# Substitutions in a minibinder against a zinc/iron-chelating domain-containing protein

The target was a zinc/iron-chelating domain-containing protein.

Target sequence: MMRPWWMSGVPFACQTSCGKCCDEPGGIVYLRPVDAETLASHHNMEVEEWLERDCRQTLDGRWILNSDPYTDICIYLDEEKKCTVYQSRPAQCKSFPFWAENVRSERSWEKTVDSCPGLESEEAFIIDGNTIRKKIIEDRDATRGFREWPPKRR

Starting binder sequence: QDAYDRIVGAKSLDEAVEILKEAVESGEVDPRYINNKFAKKLLEKGVDREFLAEVIFRFFDEYEFQ

Co-folded model of the target and the binder:
Amino acid sequence: MMRPWWMSGVPFACQTSCGKCCDEPGGIVYLRPVDAETLASHHNMEVEEWLERDCRQTLDGRWILNSDPYTDICIYLDEEKKCTVYQSRPAQCKSFPFWAENVRSERSWEKTVDSCPGLESEEAFIIDGNTIRKKIIEDRDATRGFREWPPKRR
Amino acid sequence: QDAYDRIVGAKSLDEAVEILKEAVESGEVDPRYINNKFAKKLLEKGVDREFLAEVIFRFFDEYEFQ
């Protein structure tokens, strides 16, 4: 198997409070159990209470962040395109731009570069391939999600 | 024939799940949008809601993202 192109590392600079990963109508933010705990704690709420207020379940029953009913964009993206819960972001959001589908092909990566200012920043430094692989895995864990709170042990 | 029409015509849960896996693998279907744009379009095309929920459930349980 040929090495992934990103194994040599990718320049990236994290942009303060940037919500560009969430600035897409129809996007889904999946949650690991620990993401729900972190966001509930951020809001000083019990997890069940926070899930009911700020989340919904997919057709197949997984918990995701809610979206604005008019724009279909994440409820935590403000009008200035900043994430209002940046320090408590779910793994999916922390892993952006390094999602499997983003790095999979040249076309996918070109779209990602167009939407992610940290990839074009002059302050970017190399994120090594092992770190990128870890982000891909963490994002996959988030995509598997959970259906019941508290989640069943594996 | 696109993945949507192929799933509408699928004769079994197993067939529909395999079509979805192929479509994600090829890049035709973005897995981020399976529970939004993809599901909405299939429901509009008349796919049974509970059948579609099972297809999506199995896809995320079985698919090995690279």

All structures and outcomes described here were computed, and none was measured in an experiment.

## F57→R + Q66→V

Compared with the starting design, which served as the first reference, F57→R + Q66→V produced equivalent predicted binding. Binder R57, in helix 4, lay against target R147 as the phenylalanine had, and the terminal residue still only grazed the target. Binder Y33 and Y63 gained contacts while F65 lost its contact with target R140. The reference was kept.

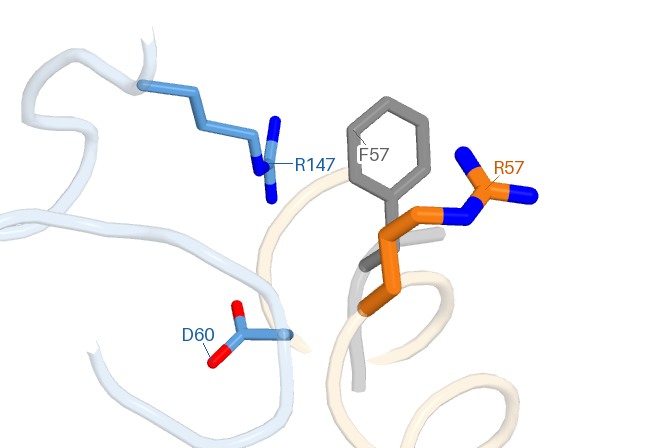
F57→R near target D60 and R147, with the old side chain gray, the new one orange and target residues blue. These views use one predicted model apiece and draw its polar contacts as dashes; the text goes by what most predictions agree on, which may be fewer bonds.

## R32→Y + F65→D

Applied to the reference, R32→Y + F65→D was predicted to disfavor binding. Binder loop residue R32 had formed salt bridges with target E101 and D139, hydrogen-bonded to Q92 and rested on W99. Tyrosine kept W99 and reached target G27 and I28, but lost the charge pairing. Binder D65 also gave up the packing on target R140, so either substitution could have been responsible.

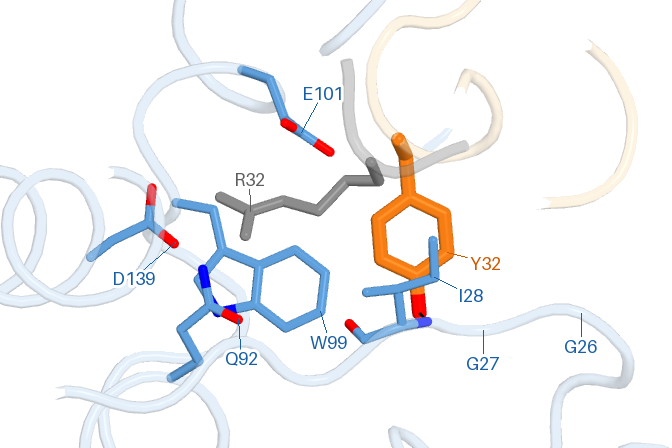
R32→Y among target I28, Q92, W99, E101 and D139.

## E25→M + R32→V

In silico, E25→M + R32→V lowered affinity for the target. Binder position 25, in helix 2, had made no lasting contact and now formed a backbone hydrogen bond with target R104. Valine at 32 retained only target W99, again suggesting a cost for removing the positive charge beside E101 and D139.

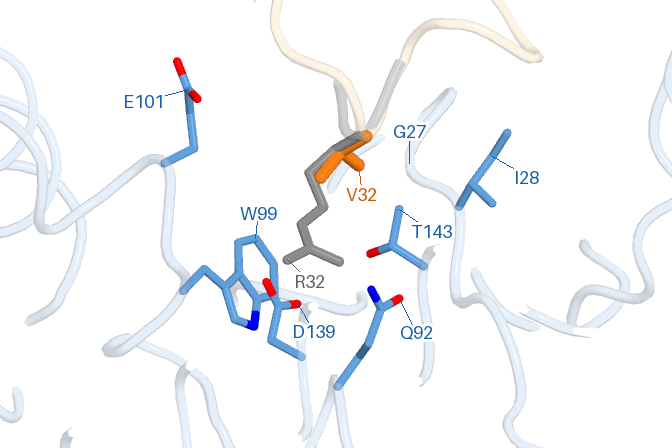
R32→V with target Q92, W99, E101 and D139.

## L52→Y + F65→I

The modelled interaction of the L52→Y + F65→I variant lost strength against the reference. Binder L52 had packed on target L59, and F65 on target R140. The variant could not be placed reliably, so its contacts offered no explanation.

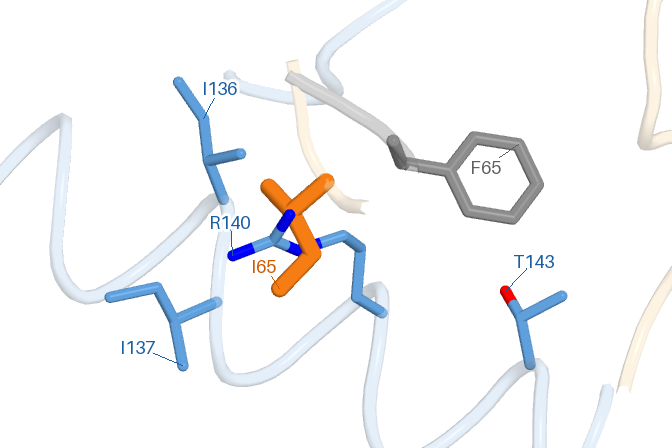
F65→I near target I136, R140 and T143, with the variant laid onto the earlier pose.

## F57→R

With F57→R alone, predicted affinity improved greatly, and this design became the reference. Binder position 57 still packed on target R147 and added a backbone hydrogen bond to it, while binder D61 gained a salt bridge with the same residue. The benefit may therefore have come from a better polar arrangement around R147. Comparison with the first step suggested that Q66→V had cancelled this gain.

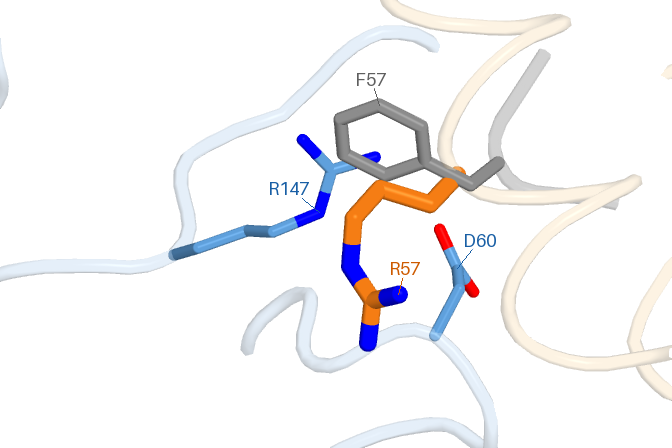
F57→R beside target D60 and R147.

## R57→Y + D61→W

Relative to the new reference, R57→Y + D61→W produced looser predicted binding. Binder Y57 leaned on target D60 and R147 without the hydrogen bond, and W61 exchanged the R147 salt bridge for packing on target R144. The binder shifted, and its residues 30, 32 and 35 lost contacts. Aromatic packing apparently replaced these polar interactions poorly.

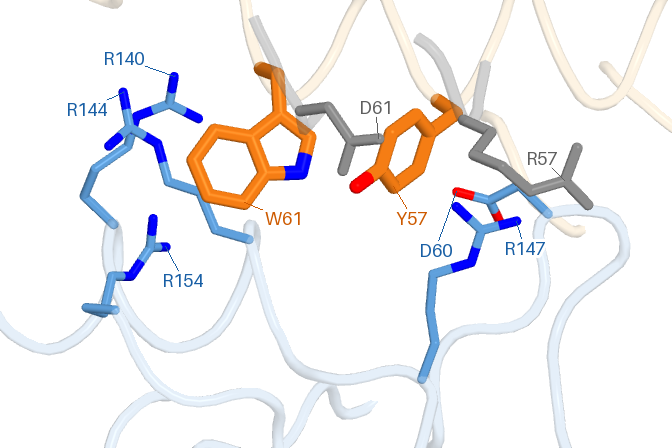
R57→Y + D61→W near target D60, R144 and R147.

## R49→E

Applied to the reference, R49→E was binding-neutral in the prediction and was not adopted at this step. Both side chains at this helix 4 position packed on target L59. That contact probably relied on the aliphatic stem they share, leaving the charge unimportant.

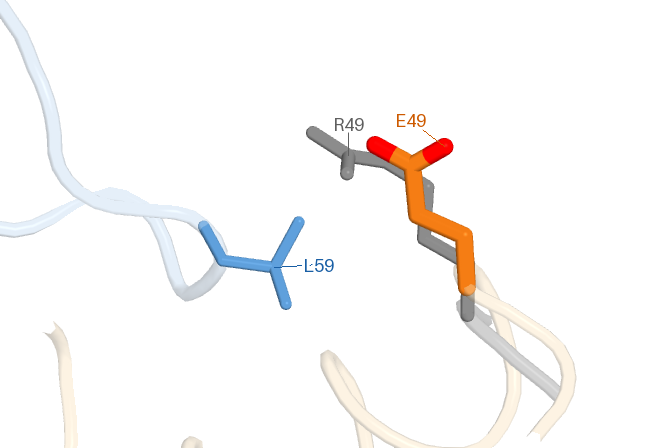
R49→E next to target L59.

## A53→F

In silico, A53→F sharply lowered affinity for the target. Binder A53 had sat against target L59, alongside binder residues 49 and 52. No dependable pose emerged for the variant, but a phenyl ring plausibly needed more room than the methyl group had occupied.

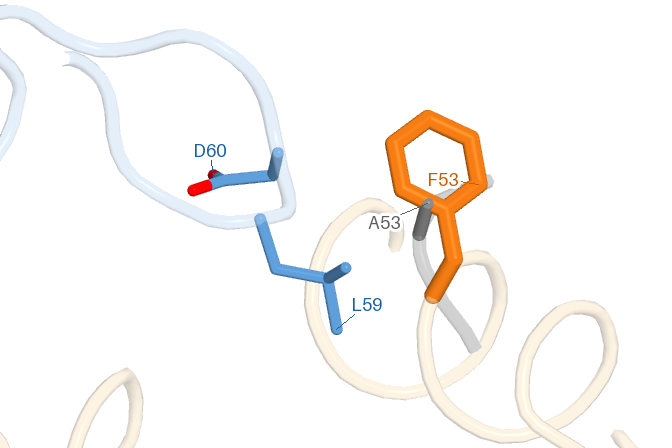
A53→F beside target L59 and D60.

## N35→E + R49→E

The modelled interaction of the N35→E + R49→E variant gained strength over the reference, and both substitutions were carried forward. Binder loop residue N35 had packed on target T58 and hydrogen-bonded to D60 and R62. Glutamate kept T58, reached I28 and traded those bonds for one to the L59 backbone, despite lying near the like-charged target D60.

Binder E49 still packed on target L59. Because R49→E alone had been neutral, the gain probably came from the longer reach of E35, although a joint effect remained possible.

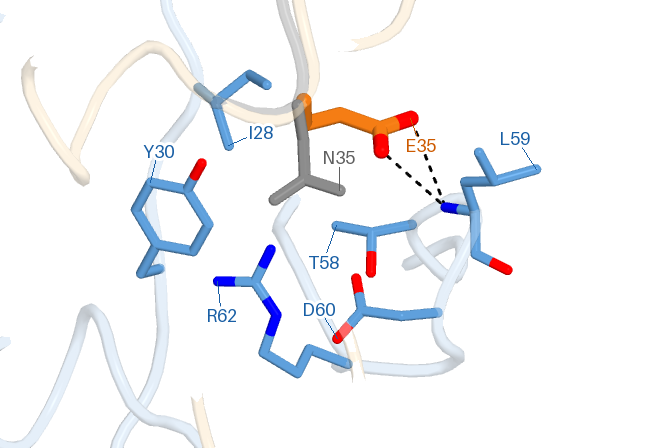
N35→E among target I28, T58, L59, D60 and R62.

## R32→F + A53→M

With R32→F + A53→M, predicted affinity worsened greatly. The binder took a different pose, in which F32 had left the acidic site for target R62 and R144, and M53 only brushed target L59. Lost salt bridges and added bulk at 53 were both plausible causes.

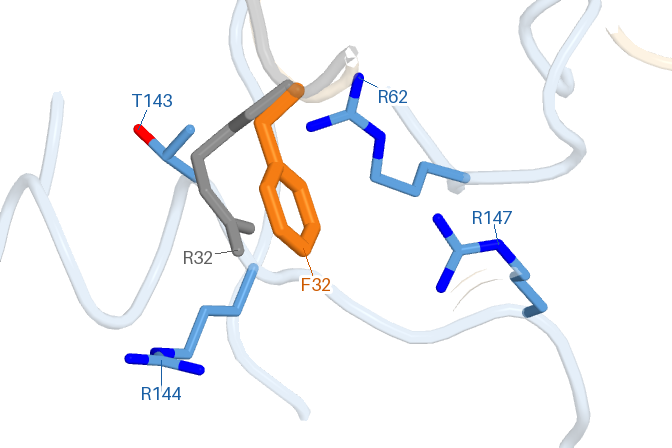
R32→F near target R62, T143, R144 and R147, with the old binder laid onto the new pose.

## L52→A + R57→E

Compared with the reference, L52→A + R57→E produced looser predicted binding. The shortened binder residue 52 scarcely reached target L59. Binder E57 packed on target R147 but formed no salt bridge, despite the opposite charges, and binder Q66 lost its backbone hydrogen bond with target R140. The two substitutions' effects could not be separated.

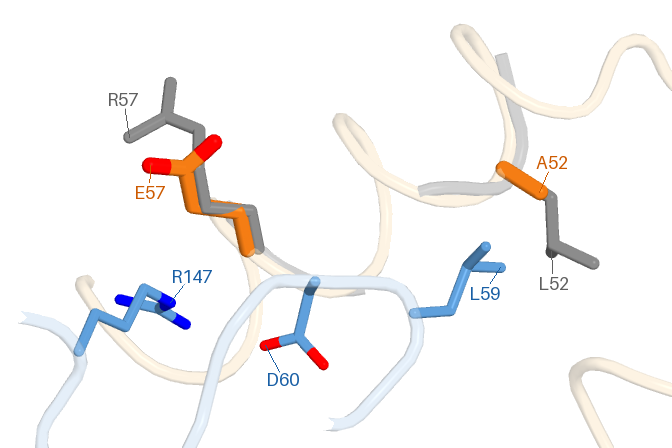
L52→A + R57→E with target L59, D60 and R147.

## I56→P + F60→L

Applied to the reference, I56→P + F60→L strongly disfavored predicted binding. Binder I56 had rested on target D60, and binder F60 on target R62, T143 and R144. The variant's placement was uncertain. Proline may have distorted helix 4, and leucine may have covered less of the surface than the ring did.

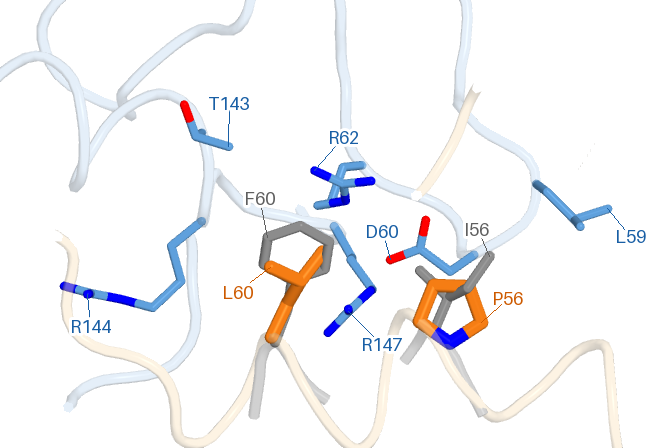
I56→P + F60→L near target D60, R62, T143 and R144, with the variant laid onto the earlier pose.

## E35→Y + D61→Q

In silico, E35→Y + D61→Q lowered affinity by a large margin. The binder adopted another pose, where neither new residue held a stable contact. It thus lost both the hydrogen bond from binder E35 to the target L59 backbone and the salt bridge from binder D61 to target R147, either of which may have helped to orient it.

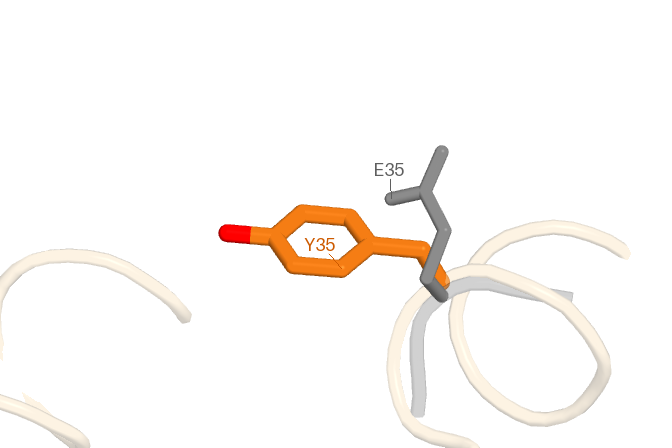
E35→Y, with the old binder laid onto the new pose and no target residue close enough to draw.

## R32→L

The modelled interaction of the R32→L variant lost strength against the reference. Binder L32 packed on target Y30 and W99 and kept a backbone hydrogen bond with Y30, but lost the interactions with Q92, E101 and D139. This step isolated position 32 and indicated that hydrophobic packing could not replace arginine's charged, hydrogen-bonding tip.

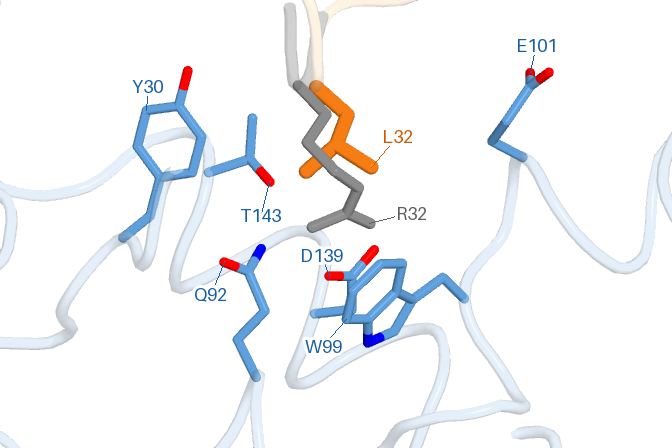
R32→L among target Y30, Q92, W99, E101 and D139.

## P31→H + E35→I

With P31→H + E35→I, predicted affinity worsened markedly. Like the proline before it, binder H31 only skimmed the target. Binder I35 kept the packing on target I28 and T58 but had no polar group for the L59 backbone, and binder R32 lost its bond with target Y30. The missing hydrogen bonds may have mattered, as may the loss of proline's constraint on the loop.

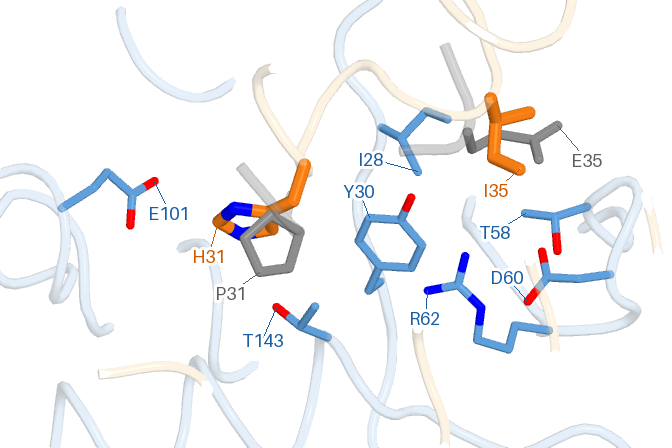
P31→H + E35→I near target I28, Y30, T58 and E101.

## S26→W + A53→L

Compared with the reference, S26→W + A53→L produced much looser predicted binding. Binder position 26, in helix 2, went from no regular contact to a glancing one with target R107. Binder L53 still packed on target L59, but the pose shifted and binder E35 lost its hold on target I28 and the L59 backbone. As with phenylalanine and methionine, extra bulk at 53 may have displaced the binder.

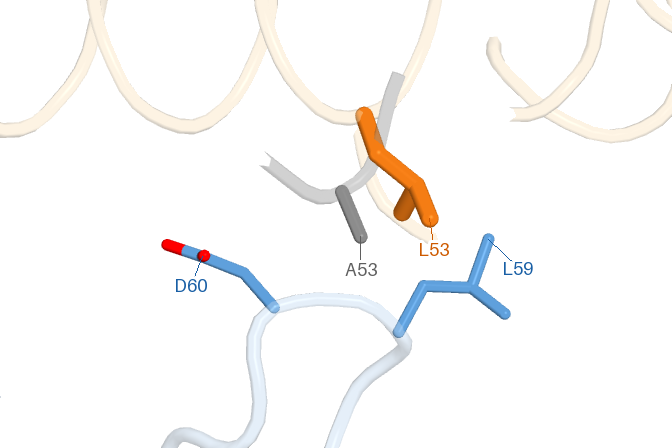
A53→L beside target L59 and D60.

## E35→R + F60→Y

Applied to the reference, E35→R + F60→Y was predicted to disfavor binding strongly. It reversed the charge of binder residue 35, near target T58 and L59, and added a hydroxyl to the binder ring that had lain on target R62, T143 and R144. Without a trustworthy pose, the contacts could not explain the loss.

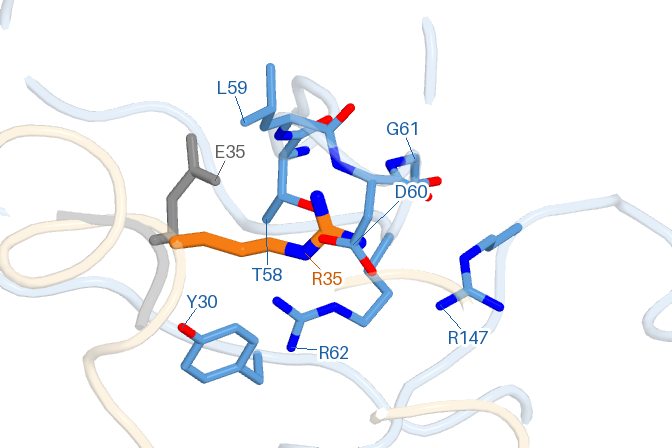
E35→R near target T58, L59, D60 and R62, with the variant laid onto the earlier pose.

## The final design and the target's preferences

The best design carried N35→E + R49→E + F57→R. Its predicted binding was far better than that of the starting design, and its interface was modelled with confidence.

Final binder sequence: QDAYDRIVGAKSLDEAVEILKEAVESGEVDPRYIENKFAKKLLEKGVDEEFLAEVIRRFFDEYEFQ

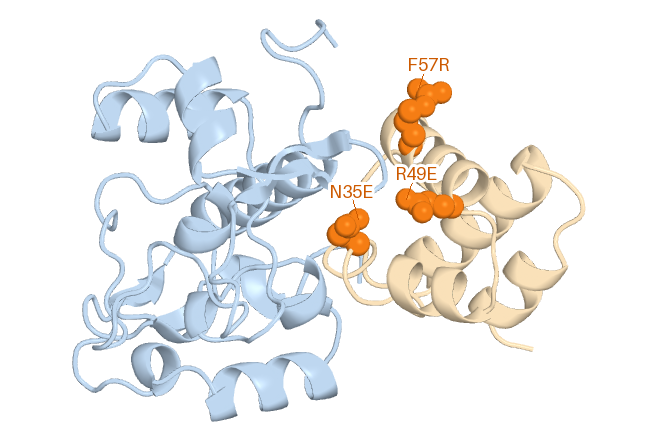
The final complex, with the target pale blue, the binder pale orange and the side chains that differ from the start as orange spheres.

In the binder's loop, the predictions favored arginine at 32, paired with target E101 and D139 and supported by Q92 and W99. They favored glutamate at 35, which combined packing on target I28 and T58 with a hydrogen bond to the L59 backbone. The neighboring binder N36 bonded to the target G26 backbone but was never varied.

Along helix 4, they favored leucine at 52 and a small alanine at 53 against target L59, while position 49 accepted either charge. Arginine at 57 and aspartate at 61 suited target R147. Binder I56, F60 and F65 supplied packing on target D60, R62, R140, T143 and R144, although these three, like L52 and D61, were changed only in combinations.

The predictions argued against hydrophobic or aromatic replacements at binder position 32 and against larger side chains at 53. With less certainty, they also argued against proline within helix 4, valine at 66 alongside R57, and substitutions that removed the polar contacts of E35 or D61.